# Design review: a minibinder for an EthD domain-containing protein

The target is an EthD domain-containing protein from Nocardiaceae.

Target sequence: MITLTMLLTKRDDLTDEEFRRYYEERHVPLVARLVKARPVSYVRHHRLDNDLARRLATGRGDTVDKETTAITHITFATRTDAEHLIEAMLEPSVREALAADEGRFIAEGGIRWLTTGDPDDDSPS

Starting binder sequence: QEAAEEENLSSEELVALAEELAEENGVDFEEFLAFMYEKFGYSKLGEEYEEIEDPEKRVNLAAAIIAMAYWDYGGEDMSYEEFLQKILEELQQ

Backbone model:
Amino acid sequence: MITLTMLLTKRDDLTDEEFRRYYEERHVPLVARLVKARPVSYVRHHRLDNDLARRLATGRGDTVDKETTAITHITFATRTDAEHLIEAMLEPSVREALAADEGRFIAEGGIRWLTTGDPDDDSPS
Amino acid sequence: QEAAEEENLSSEELVALAEELAEENGVDFEEFLAFMYEKFGYSKLGEEYEEIEDPEKRVNLAAAIIAMAYWDYGGEDMSYEEFLQKILEELQQ
């Protein structure tokens, strides 16, 4: 399987709760209207306001990520399915609508992308 | 509970509601939609909408514009129908 991952940074003027509510209640439904691709999964992980990561990182001499507000995973069975989603998201009307709505809760430049998965599943079609 | 369920209208249902309300008020639907994307600052998105010929894509984008306007207006406090009526009143002033 192949996973597209978004690392999201909220706007400075929002709380984590305000970001989460907007994302889940407003932005996710908007995406569903505009993007008809059917991934295997579409999962959002919201950061928690606790000390678990800080305690572990401090004990190990590691750092804690202070920038990332949420992590989103979009998983596909095949590379071809991932390519279809990318094409749908880059359609000019879709790209424009998503960018406008992202500006309501995501900081400028606050989306960082990567892909993960088994290299054996990363075969061009 | 019912207000929250109403905000989960499909794109086709949302656009049909907006079309019905526009017709009842003697307003052209495309003019009504344009008022929304101009009022809320989505004019670039409105330009993209005007270029779409595929009916399904037009409905999906029209519904997205209405949903964005609804949320920007303060939608948690009202239904889509209440929002659209208020916008029609503003258009006709």

All structures and outcomes here come from computed predictions of the interface, not from binding measurements.

## 1. D72W

D72W makes a far poorer predicted binder than the starting design, which remains the baseline. D72, on binder helix 4, forms a salt bridge with target R104. Tryptophan removes that charge and adds bulk, and either change could explain why the variant cannot be placed reliably.

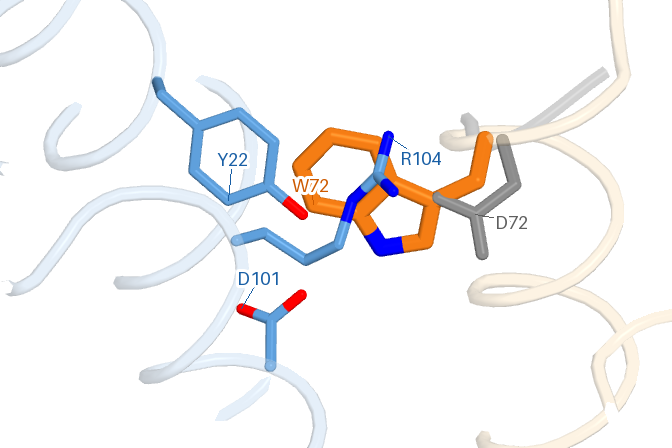
D72W is overlaid on the earlier pose near target Y22, D101 and R104, with the old side chain gray, the new one orange and target residues blue. Here and below, any dashes link polar atoms that lie close in one sampled model; the text counts only contacts that most of the models share.

## 2. M68L

With M68L, the modelled interaction gets weaker, so methionine stays. M68, on binder helix 4, rests against target L30, whereas the leucine variant has no dependable pose. Both residues are hydrophobic, which suggests that methionine's reach or flexibility matters.

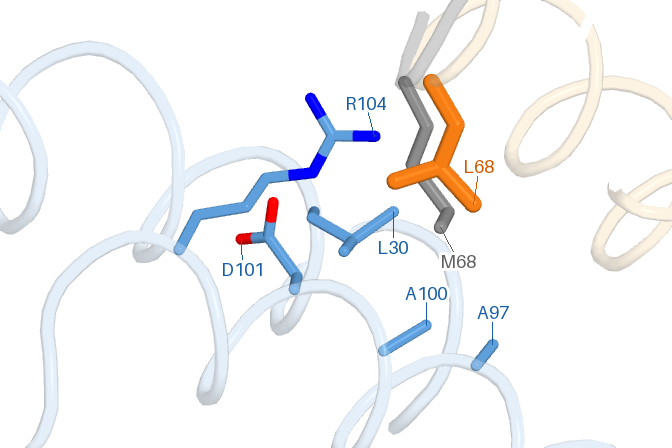
M68L is shown with target L30, A97, A100, D101 and R104.

## 3. L45N and E76Q

Combining L45N and E76Q is expected to give a much weaker binder, and neither is kept. L45, on binder helix 3, lies against target E96 and A97. Binder loop residue E76 forms salt bridges with target R21 and R26, although the like-charged E25 is close. Losing nonpolar packing, charge pairing or both may explain the variant's uncertain placement.

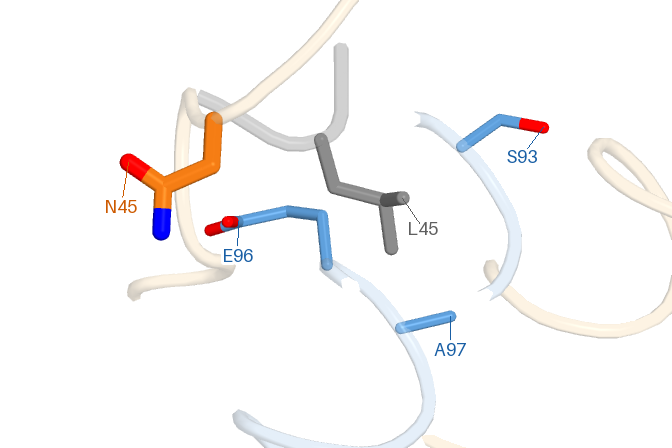
L45N is overlaid on the earlier pose beside target S93, E96 and A97.

## 4. E48L

E48L is a better predicted binder and becomes the baseline. On binder helix 3, leucine keeps glutamate's contacts with target P92 and S93 and adds E96. Binder Y42 also gains a hydrogen bond to target R104. Leucine plausibly covers this helical surface without bringing a negative charge near E96.

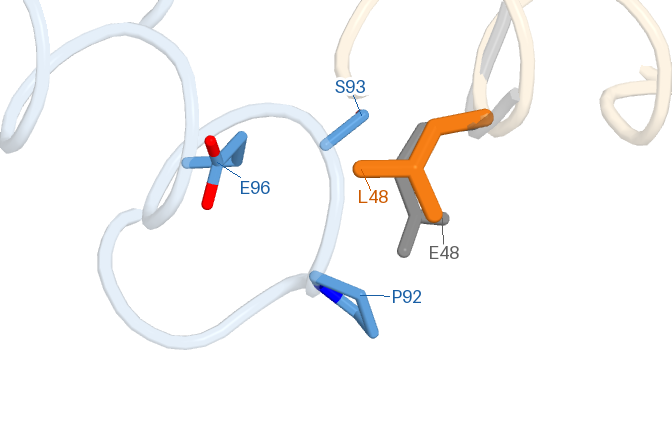
E48L is shown with target P92, S93 and E96.

## 5. A63L

The modelled interface deteriorates sharply with A63L, and alanine is retained. A63, on binder helix 4, only grazes target R33. There may be too little room for a larger side chain, but the variant's pose is too uncertain to confirm a clash.

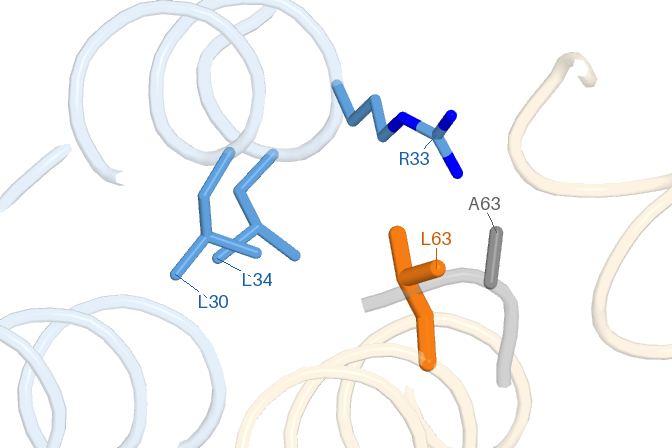
A63L appears beside target L30, R33 and L34.

## 6. L45I and A67E

With L45I and A67E together, the modelled interaction gets stronger, and both join the baseline. Binder I45 preserves the packing against target E96 and A97. On binder helix 4, A67 hardly reaches target R33, while E67 lies against it and forms a salt bridge. That charge pair is a plausible source of the gain, though neither substitution is tested alone.

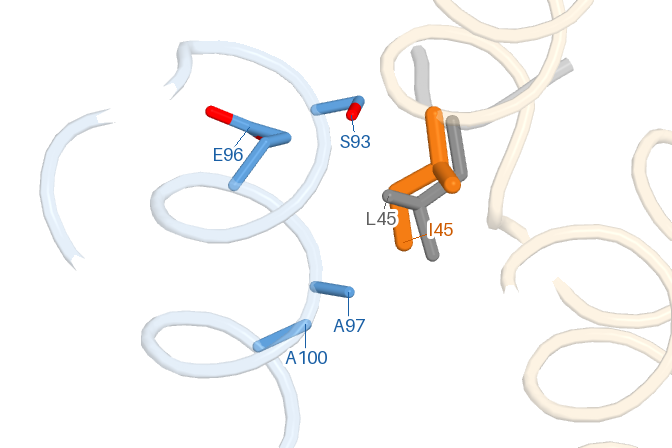
L45I is shown with target S93, E96, A97 and A100.

## 7. M68Y

M68Y is expected to be a far weaker binder and is dropped. Methionine's contact with target L30 gives way to an unresolved binding arrangement. A broad, rigid ring may fit poorly where a slender, flexible chain can adapt.

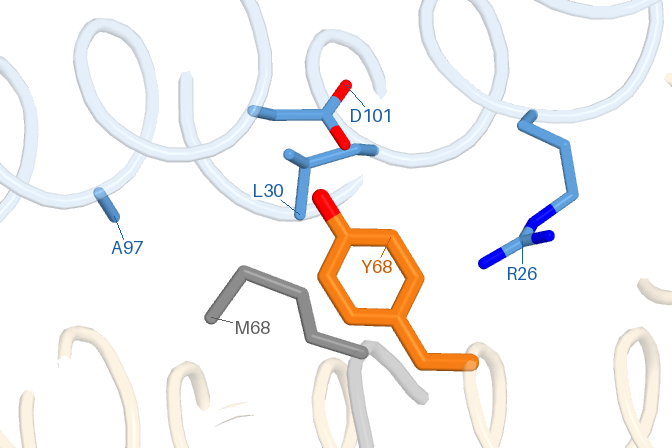
M68Y appears among target R26, L30, A97 and D101.

## 8. L48E

The reversion L48E makes the modelled interaction much weaker, so leucine stays. Glutamate still touches target P92, S93 and E96, but binder Y42 loses its hydrogen bond to target R104. With the same neighbours at position 48, the cost may come from partly burying a carboxylate near the acidic E96.

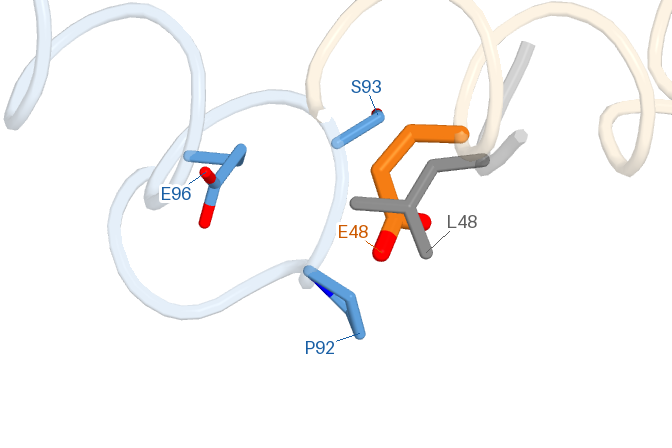
L48E is shown against target P92, S93 and E96.

## 9. S11E and N60D

Pairing S11E with N60D yields a far poorer predicted binder, leaving the baseline unchanged. S11, on binder helix 1, hydrogen-bonds to target R33, and N60, on helix 4, brushes target R33, L34 and K36. Acids might seem suited to these basic neighbours, yet no reliable pose emerges, and the contacts do not explain why.

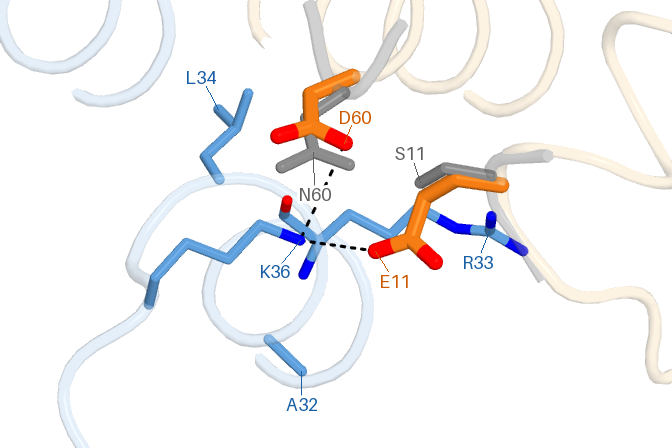
S11E and N60D are shown with target A32, R33, L34 and K36.

## 10. K57F

K57F weakens the modelled interaction and is not retained. K57, on binder helix 4, forms a salt bridge with target E91. Phenylalanine instead meets target L34, S93 and V94, and the binder shifts. New contacts form with target R104 and A97, but binder K44 and I45 stop packing against target E96, and Y42 loses its hydrogen bond. The added contacts apparently fail to make up for those lost.

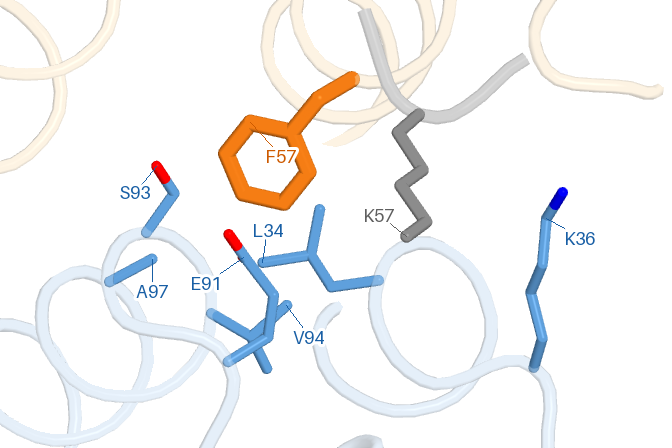
K57F appears with target residues including L34, E91, S93 and V94.

## 11. A4E and S11N

The modelled interface improves with A4E and S11N, and both are carried forward. Binder loop position 4 has no lasting target contact before or after. Like serine, N11 hydrogen-bonds to target R33, but it also bonds to that residue's backbone and packs against it. Binder Y80 gains a hydrogen bond to R33, while binder A63 loses its packing there and Y42 its bond to target R104. Asparagine's amide, both donor and acceptor, may account for the gain, but a contribution from A4E cannot be excluded.

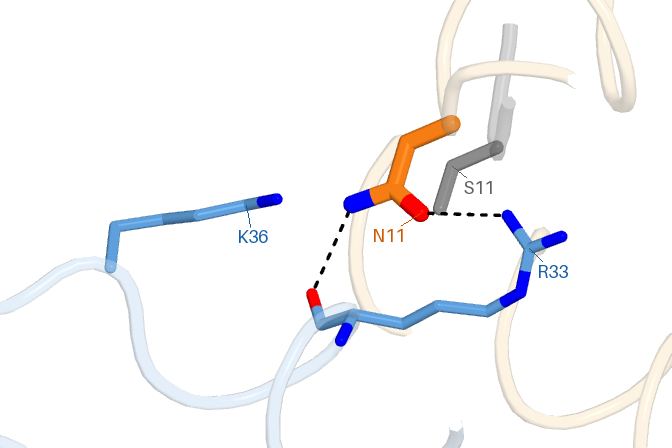
S11N is shown beside target R33 and K36.

## 12. E4A and M68N

A much weaker binder is expected from E4A with M68N, and neither is adopted. Binder E4 has no stable target partner, whereas M68 contacts target L30. The variant cannot be placed with confidence. A short polar residue at 68 probably sacrifices hydrophobic packing, although its effect is not separated from that of E4A.

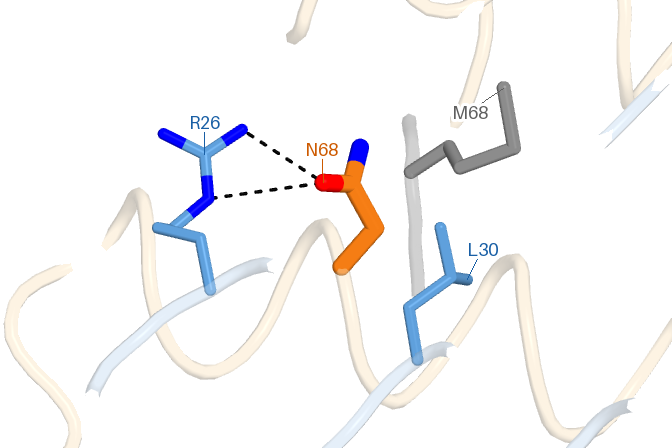
M68N appears near target R26 and L30.

## 13. E7Q

E7Q leaves predicted binding essentially unchanged, and the baseline keeps glutamate. Neither residue at this binder loop position makes a persistent target contact, so the charge seems to matter little.

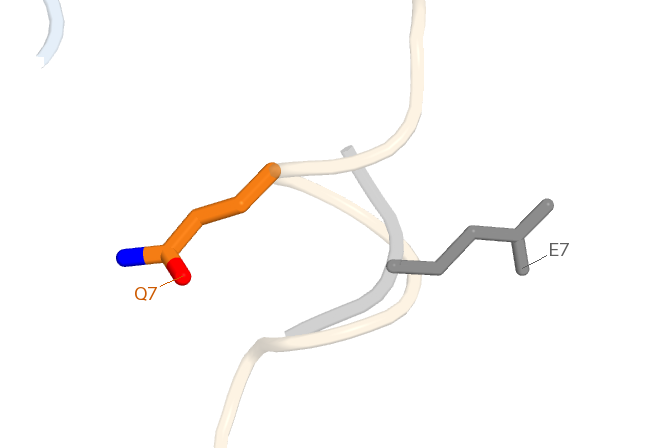
E7Q is shown with the old binder overlaid on the new pose and no target residue near enough to draw.

## 14. I45H and A63W

With I45H and A63W, the modelled interface deteriorates severely, and both are discarded. Binder I45 sits against target E96 and A97, and A63 skims target R33. The variant has no trustworthy pose. Crowding at 63 would agree with A63L, but the more polar histidine may also disrupt packing at 45.

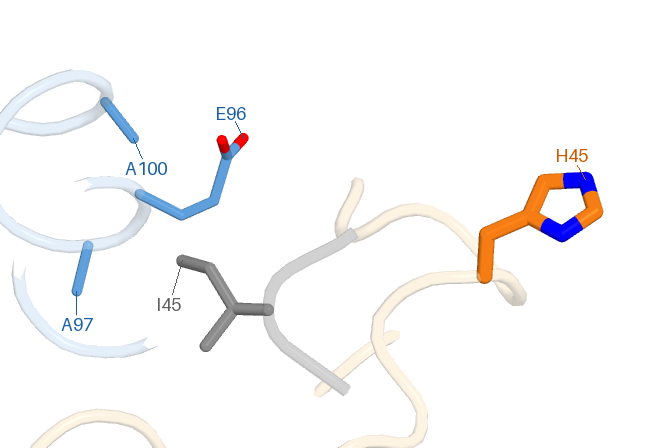
I45H is overlaid on the earlier pose near target E96, A97 and A100.

## 15. N60M and L61A

N60M with L61A is a much poorer predicted binder, so the baseline stands. On binder helix 4, M60 trades glancing contacts with target R33, L34 and K36 for packing against V94. L61 lightly touches target L34, S93 and A97, while A61 brushes only S93. Binder L14, E67 and M68 gain contacts, but N11 loses packing against target R33, and L48 against S93. These losses, or a cavity left at 61, may outweigh the gains.

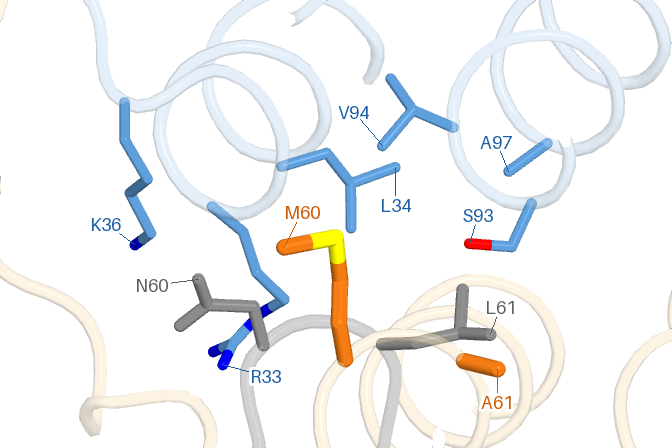
N60M and L61A are shown with target R33, L34, K36, S93, V94 and A97.

## 16. L48Q

The modelled interaction gets weaker with L48Q, and leucine is kept. Glutamine holds on to target P92 and S93 but no longer packs against E96. Since a neutral polar residue also falls short, leucine's advantage probably involves hydrophobicity as well as the absence of charge.

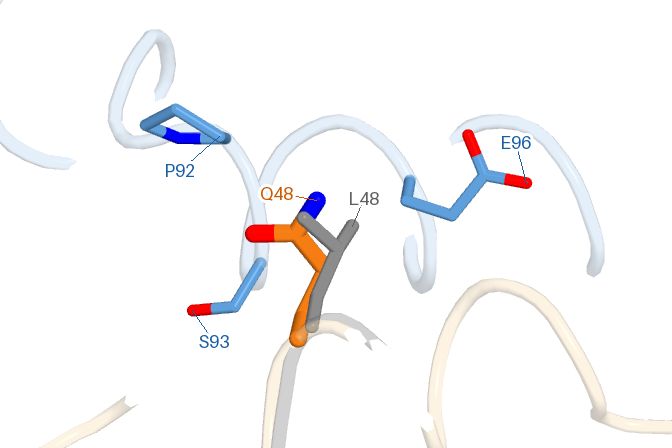
L48Q appears beside target P92, S93 and E96.

## The final design and what the target wants

The best design is variant 11, a far better predicted binder than the start, with a confidently modelled interface. It carries A4E, S11N, L45I, E48L and A67E.

Final binder sequence: QEAEEEENLSNEELVALAEELAEENGVDFEEFLAFMYEKFGYSKIGELYEEIEDPEKRVNLAAAIIEMAYWDYGGEDMSYEEFLQKILEELQQ

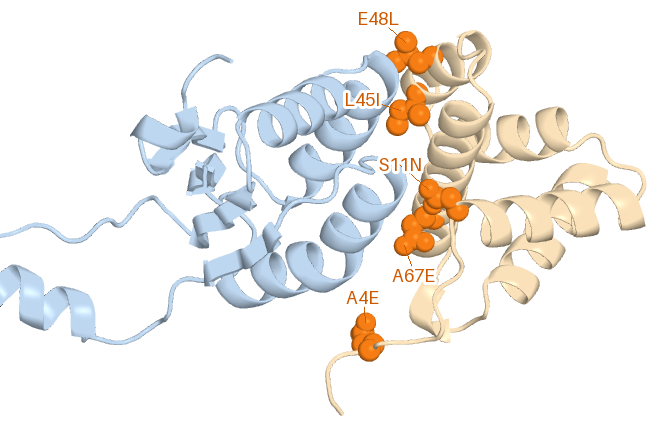
The final complex shows the target in pale blue and the binder in pale orange, with side chains that differ from the start as orange spheres.

The predictions favor aliphatic side chains on binder helix 3: isoleucine at 45 against target E96 and A97, and leucine at 48 against P92, S93 and E96. L48 is the only gain isolated by a single substitution. On helix 4, they favor methionine at 68 against target L30, flanked by A64 against target L34 and W71 against R26.

The favored design also surrounds target R33 with polar partners: the backbone of L9, an amide at 11, an acid at 67 and Y80. Salt bridges join binder K57 to target E91, and binder D72 to target R26 and R104. Binder E76's initial salt bridges and Y42's hydrogen bond are absent from the final model, so they appear dispensable.

The predictions argue against polar residues at 48, bulk at 63, aromatic replacements for the charges at 57 and 72, and leucine or tyrosine at 68. More tentatively, because the evidence comes from paired substitutions, they disfavor polar residues at 45 and 68, acids at 11 and 60, and methionine at 60 with alanine at 61.